The target is a HicB family antitoxin from a type II toxin-antitoxin system of a Poribacteria bacterium, possibly a single domain of the protein.

Target sequence: MVAMGYKDYIAHIFYSEEDGCFVGDLVGIRDIVCFHADSLEEIRTVFEETVNDYVLMCEELGRPAQKPVLENQAVAAG

The binder is an antibody Fv, starting from: VH: EVQLVESGGGLIQPGGSLRLSCAASGLTSKYFDMSWVRQAPGKGLEWVSVLGHRIPPKYAGSVKGRFTISRDNSKNTLYLQMNSLRAEDTAVYYCARGVAFGGMDVWGQGTTVTVSS VL: DIQMTQSPSSLSASVGDRVTITCRASQSEGYTLNWYQQKPGKAPKLLIYAADYLQSGVPSRFSGSGSGTDFTLTISSLQPEDFATYYCQQSYSSGTITFGPGTKVDIK

The site takes in a helical surface including E49, D53, Y54 and M57, strand residues C34 to H36, and loops bearing D19, R30 to V33, and R63. Binder residues carry H: (heavy) or L: (light), target residues have no prefix, and numbering is sequential along each chain. All structures and binding outcomes here are computed, and none has been measured. Each trial modifies the reference, the best design so far, and is compared with it.

Trial 1 makes H:F32→L/L:Y49→K. The CDR-H1 phenylalanine packs against M57, E60 and L61, and the framework tyrosine against R63. The pair is predicted to be damaging and is dropped. No reliable pose emerges, so the loss cannot be traced to either edit, though lysine beside R63 could be repelled.

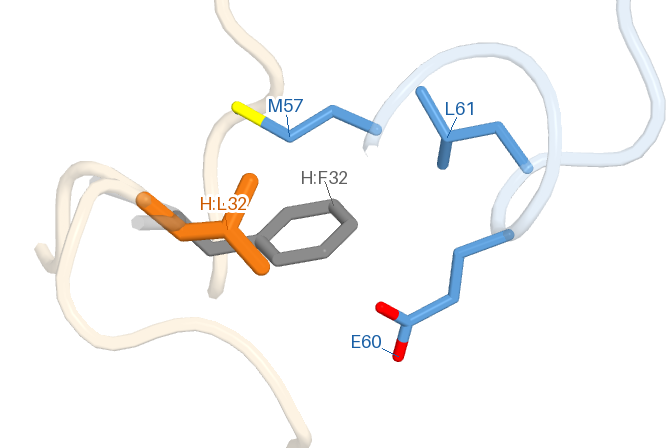
H:F32→L laid onto the earlier pose near M57, E60 and L61, with the old side chain gray, the new one orange and target residues blue. Throughout, dashed lines are the polar contacts of just the one model drawn; the text goes by what most predictions agree on, which may be fewer bonds.

Trial 2 combines H:S29→N/L:T32→F. The CDR-H1 serine grazes E60, while the CDR-L1 threonine rests on I32. Predicted binding is weaker, and the reference stands. The variant cannot be placed with confidence, leaving the cause unresolved.

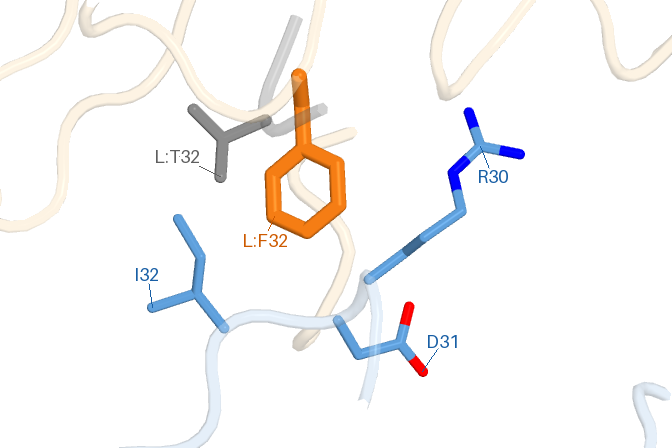
L:T32→F with R30, D31 and I32.

Trial 3, H:G103→D, replaces a CDR-H3 glycine that has no steady target contact. The modelled interaction gets stronger, and this design becomes the reference. The aspartate forms a salt bridge with R63, and H:V99 gains packing on L61 and R63. The new charge pair probably outweighs the nearby like charge of D31.

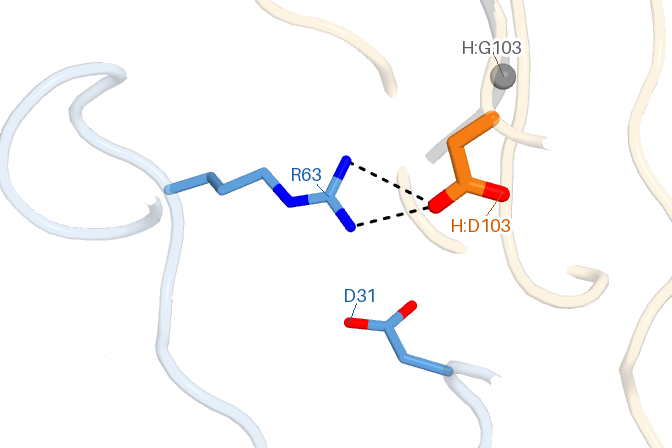
H:G103→D with D31 and R63.

Trial 4 makes H:D105→G/L:Y49→F. The CDR-H3 aspartate brushes L61, and the tyrosine lies against R63. Together the edits are predicted to be damaging, and neither is kept. Phenylalanine still packs on R63, while glycine makes no steady contact. A more flexible loop or the missing hydroxyl could be responsible.

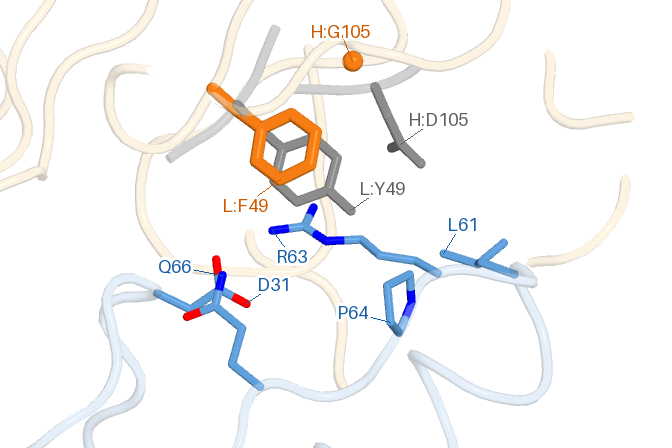
H:D105→G/L:Y49→F with D31, L61, R63, P64 and Q66.

Trial 5 is L:S91→M, at a CDR-L3 serine that only just reaches I32. The modelled interaction gets weaker, so serine stays. Methionine packs on I32, but H:F101 loses its backbone hydrogen bond to that residue. The added bulk may nudge CDR-H3 out of position.

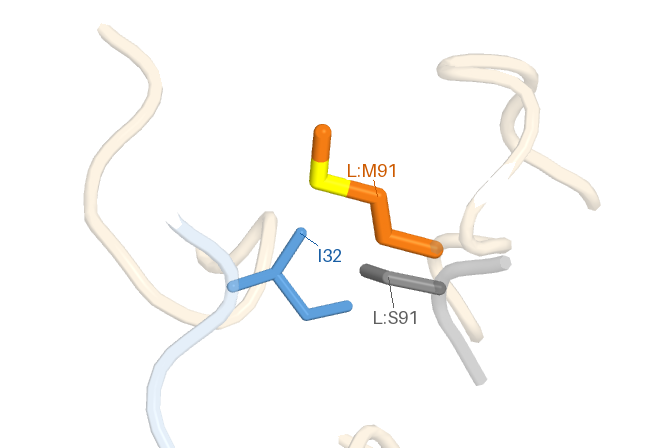
L:S91→M with I32.

In trial 6, L:Y53→D replaces a CDR-L2 ring lying against R30, P64 and Q66. Predicted binding is weaker, and the edit is discarded. Aspartate forms a salt bridge with R30 but gives up the packing. Since L:D52 already pairs with R30, a second acid probably adds less than the ring supplied.

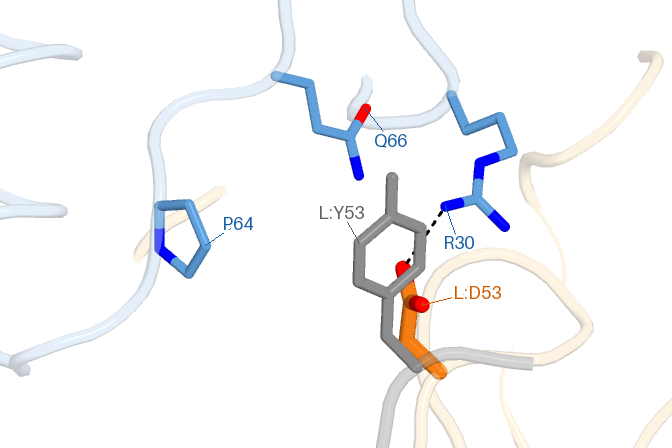
L:Y53→D with R30, P64 and Q66.

Trial 7 introduces L:A50→Y in CDR-L2, where alanine packs on R30 and shares a backbone hydrogen bond with it. This is predicted to be damaging, and alanine remains. Tyrosine keeps those contacts, reaches D31 and Q66, and hydrogen-bonds to D31. However, H:V99 loses its packing on R63, L:Y53 its packing on R30, and H:F101 its backbone bond to I32, suggesting that the ring crowds its neighbours.

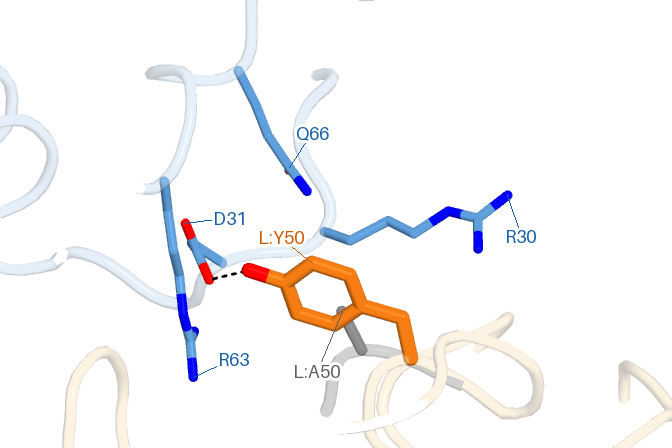
L:A50→Y with R30, D31, R63 and Q66.

Trial 8, H:P56→L, concerns a CDR-H2 proline that sits against D19 and H36. The edit is predicted to be advantageous and is carried forward. Leucine touches the same residues, so the contacts do not explain the gain. A longer side chain may fit this surface more closely.

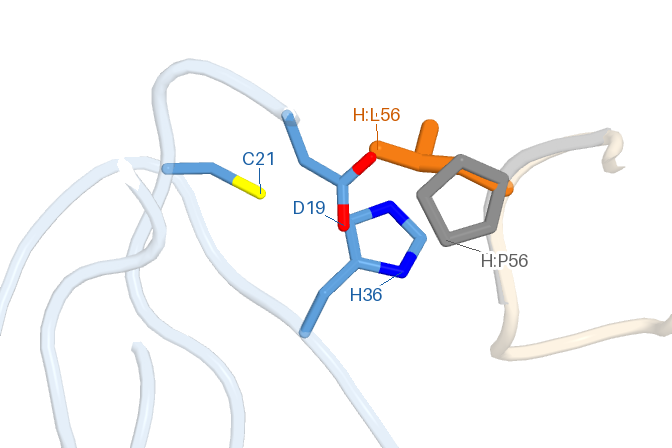
H:P56→L with D19, C21 and H36.

Trial 9 makes H:K58→R/H:A100→P. The CDR-H2 lysine forms a salt bridge with D19, and the CDR-H3 alanine touches D31. Predicted binding is stronger, and both edits enter the reference. Arginine preserves the bridge, while proline packs on D31, V33, Y54 and M57. H:V99 gains a backbone hydrogen bond to R63, H:Y31 shifts from M57 towards V33 and T50, and H:F32 leaves M57 and L61. Proline may stiffen the loop while filling a largely hydrophobic patch, but neither edit can be credited alone.

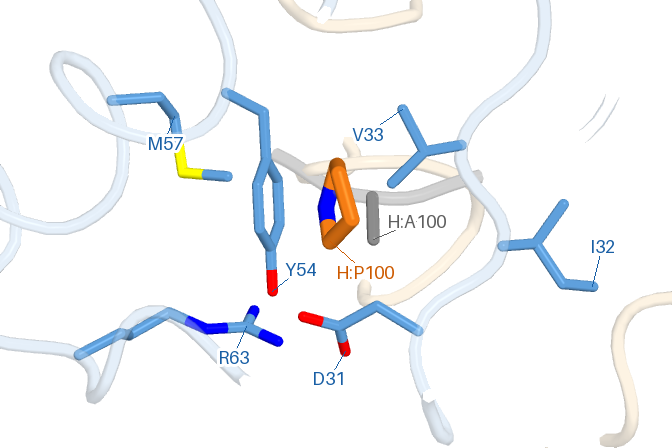
H:A100→P with D31, I32, V33, Y54, M57 and R63.

Trial 10, L:Y49→N, changes only the framework tyrosine that packs on R63. The modelled interaction gets weaker, and tyrosine is retained. Asparagine scarcely reaches D31 and R63, and the backbone bond from H:V99 to R63 disappears. The ring probably helps hold the arginine in place.

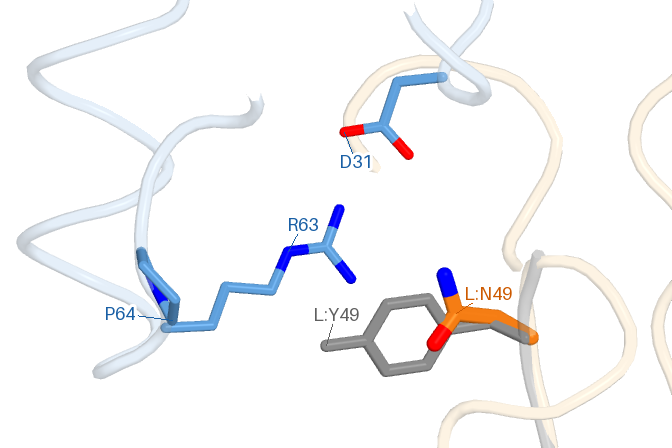
L:Y49→N with D31, R63 and P64.

Trial 11 pairs H:F101→A/L:G95→Y. The CDR-H3 phenylalanine packs on I32, whereas the CDR-L3 glycine has no lasting contact. The combination is predicted to be damaging and is set aside. Tyrosine reaches C34, but alanine only skims I32, and H:P100 loses Y54. Uncovering the hydrophobic I32 is a plausible cost, although the tyrosine may contribute too.

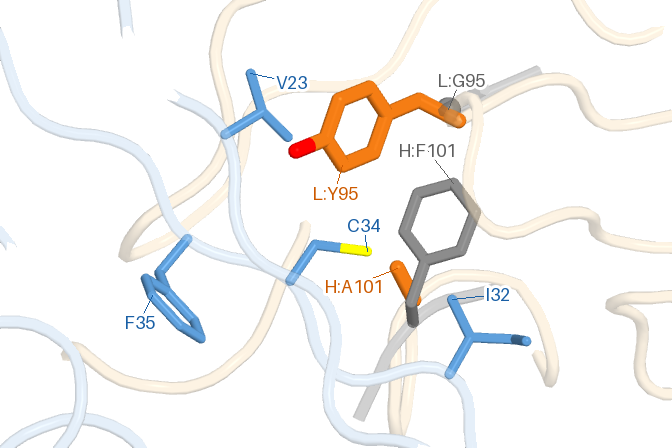
H:F101→A/L:G95→Y with V23, I32, C34 and F35.

Trial 12, H:L56→V, shortens the leucine that touches D19 and H36. Predicted binding is weaker, so leucine stays. Valine keeps D19 but loses H36, and L:Y31 and L:A50 no longer pack on R30. Proline also touched H36, so leucine's advantage probably reflects how well it fits as well as what it reaches.

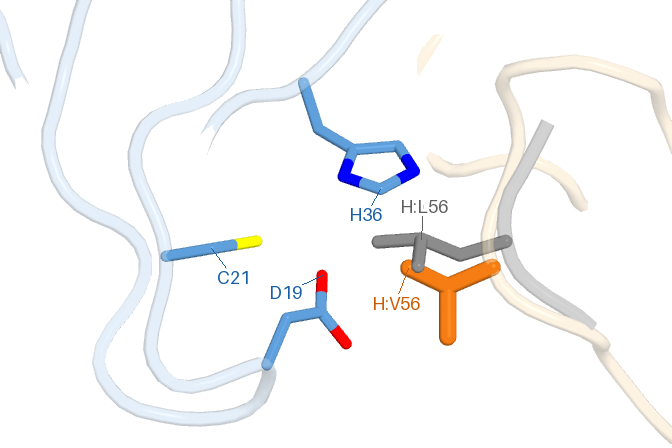
H:L56→V with D19, C21 and H36.

Trial 13 makes L:T32→K at the threonine resting on I32. The edit is predicted to be tolerated, with binding about the same, and is not adopted. Lysine also packs on I32, presumably through its aliphatic stem, and its charge gains no partner.

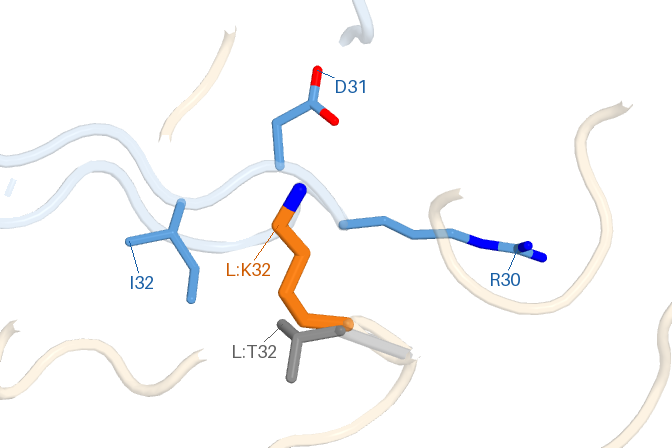
L:T32→K with R30, D31 and I32.

Trial 14 is H:R97→Y, at the base of CDR-H3, where arginine makes only glancing contact with L61. The modelled interaction gets much weaker, and the edit is rejected. Tyrosine has no steady target contact, H:Y31 loses V33 and T50, and H:P100 loses V33. So large an effect suggests that arginine supports the shape of the binding loops.

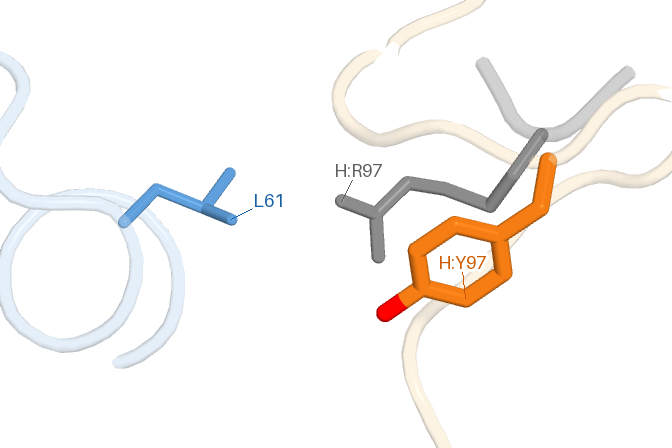
H:R97→Y with L61.

In trial 15, H:R58→Y replaces the arginine bridged to D19. Predicted binding is far weaker, and arginine is kept. Tyrosine offers D19 only a hydrogen bond, and L:Y31 and L:A50 lose their packing on R30. Lysine and arginine both form the bridge, so positive charge is probably what this position needs.

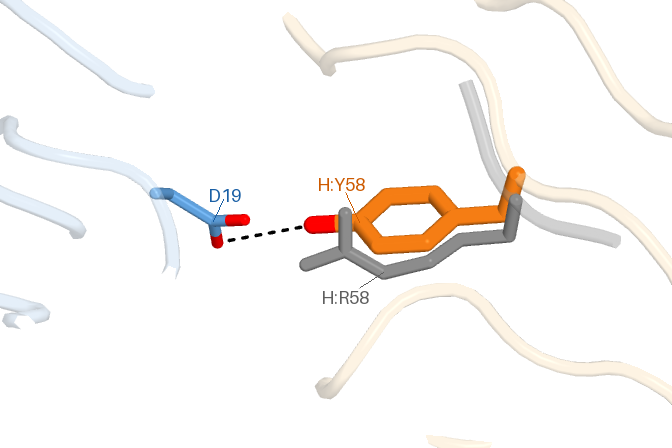
H:R58→Y with D19.

Trial 16, L:Y53→F, removes the hydroxyl from a ring now lying on R30 and P64. Predicted binding is essentially unchanged, and the reference keeps tyrosine. Phenylalanine makes the same contacts. Taken with the aspartate variant, this suggests that the ring does the work.

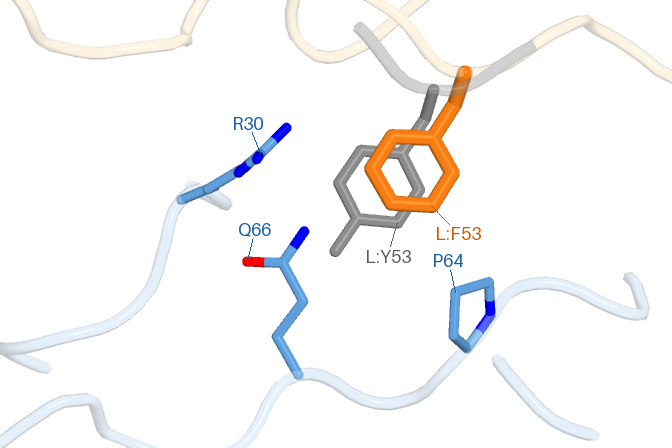
L:Y53→F with R30, P64 and Q66.

Trial 17 makes H:P100→F, where proline packs on D31, V33, Y54 and M57. The edit is predicted to be severely damaging and is dropped. Phenylalanine reaches C58 but loses V33, while H:Y31 leaves V33 and T50 and H:V99 leaves M57. The larger ring probably overfills the space, and proline's backbone constraint is also gone.

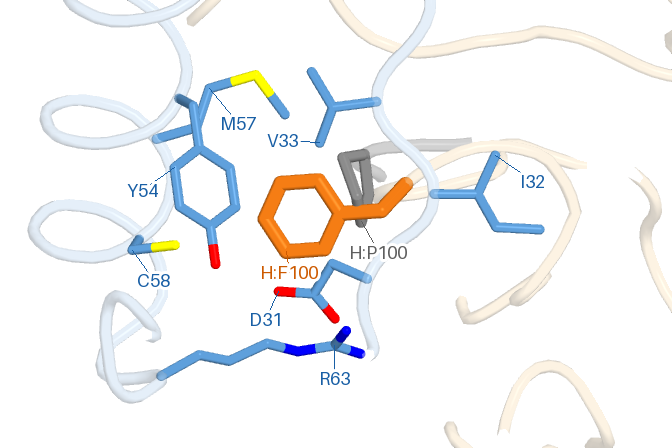
H:P100→F with D31, I32, V33, Y54, M57, C58 and R63.

The best design overall is that of trial 9, carrying H:P56→L/H:K58→R/H:A100→P/H:G103→D. Its predicted binding is far stronger than that of the starting design, and its interface is modelled with moderate confidence.

Final sequence: VH: EVQLVESGGGLIQPGGSLRLSCAASGLTSKYFDMSWVRQAPGKGLEWVSVLGHRILPRYAGSVKGRFTISRDNSKNTLYLQMNSLRAEDTAVYYCARGVPFGDMDVWGQGTTVTVSS VL: DIQMTQSPSSLSASVGDRVTITCRASQSEGYTLNWYQQKPGKAPKLLIYAADYLQSGVPSRFSGSGSGTDFTLTISSLQPEDFATYYCQQSYSSGTITFGPGTKVDIK

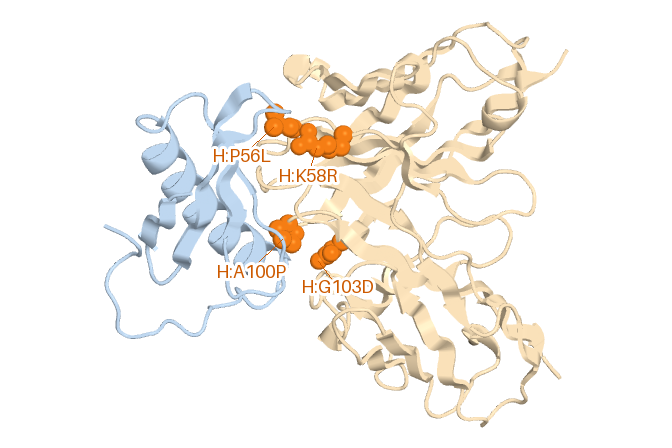
The whole final complex, with the target pale blue, the binder pale orange and side chains that differ from the start as orange spheres.

The predictions favor a binder with a compact hydrophobic centre and matched charges around it. CDR-H3 supplies the centre, with H:V99 on M57 and L61, a proline at H:100 against V33, Y54 and M57, and H:F101 on I32. The preferred charges are an acid at H:103 for R63 and a base at H:58 for D19. H:R54 bridges E49 and D53, L:D52 pairs with R30, and H:Y31 packs on V33, T50 and D53, although these three positions are untested. Leucine is favored at H:56 beside D19 and H36, tyrosine at L:49 against R63, and either tyrosine or phenylalanine at L:53 against R30 and P64. L:32 accepts threonine or lysine.

The models disfavor bulky replacements at H:100, L:50 and L:91, where new contacts come at the expense of existing ones, and the trade of the L:53 ring for an acid. The largest predicted losses follow from placing an aromatic at H:58, H:97 or H:100, so H:R97 is best preserved even though it hardly meets the target.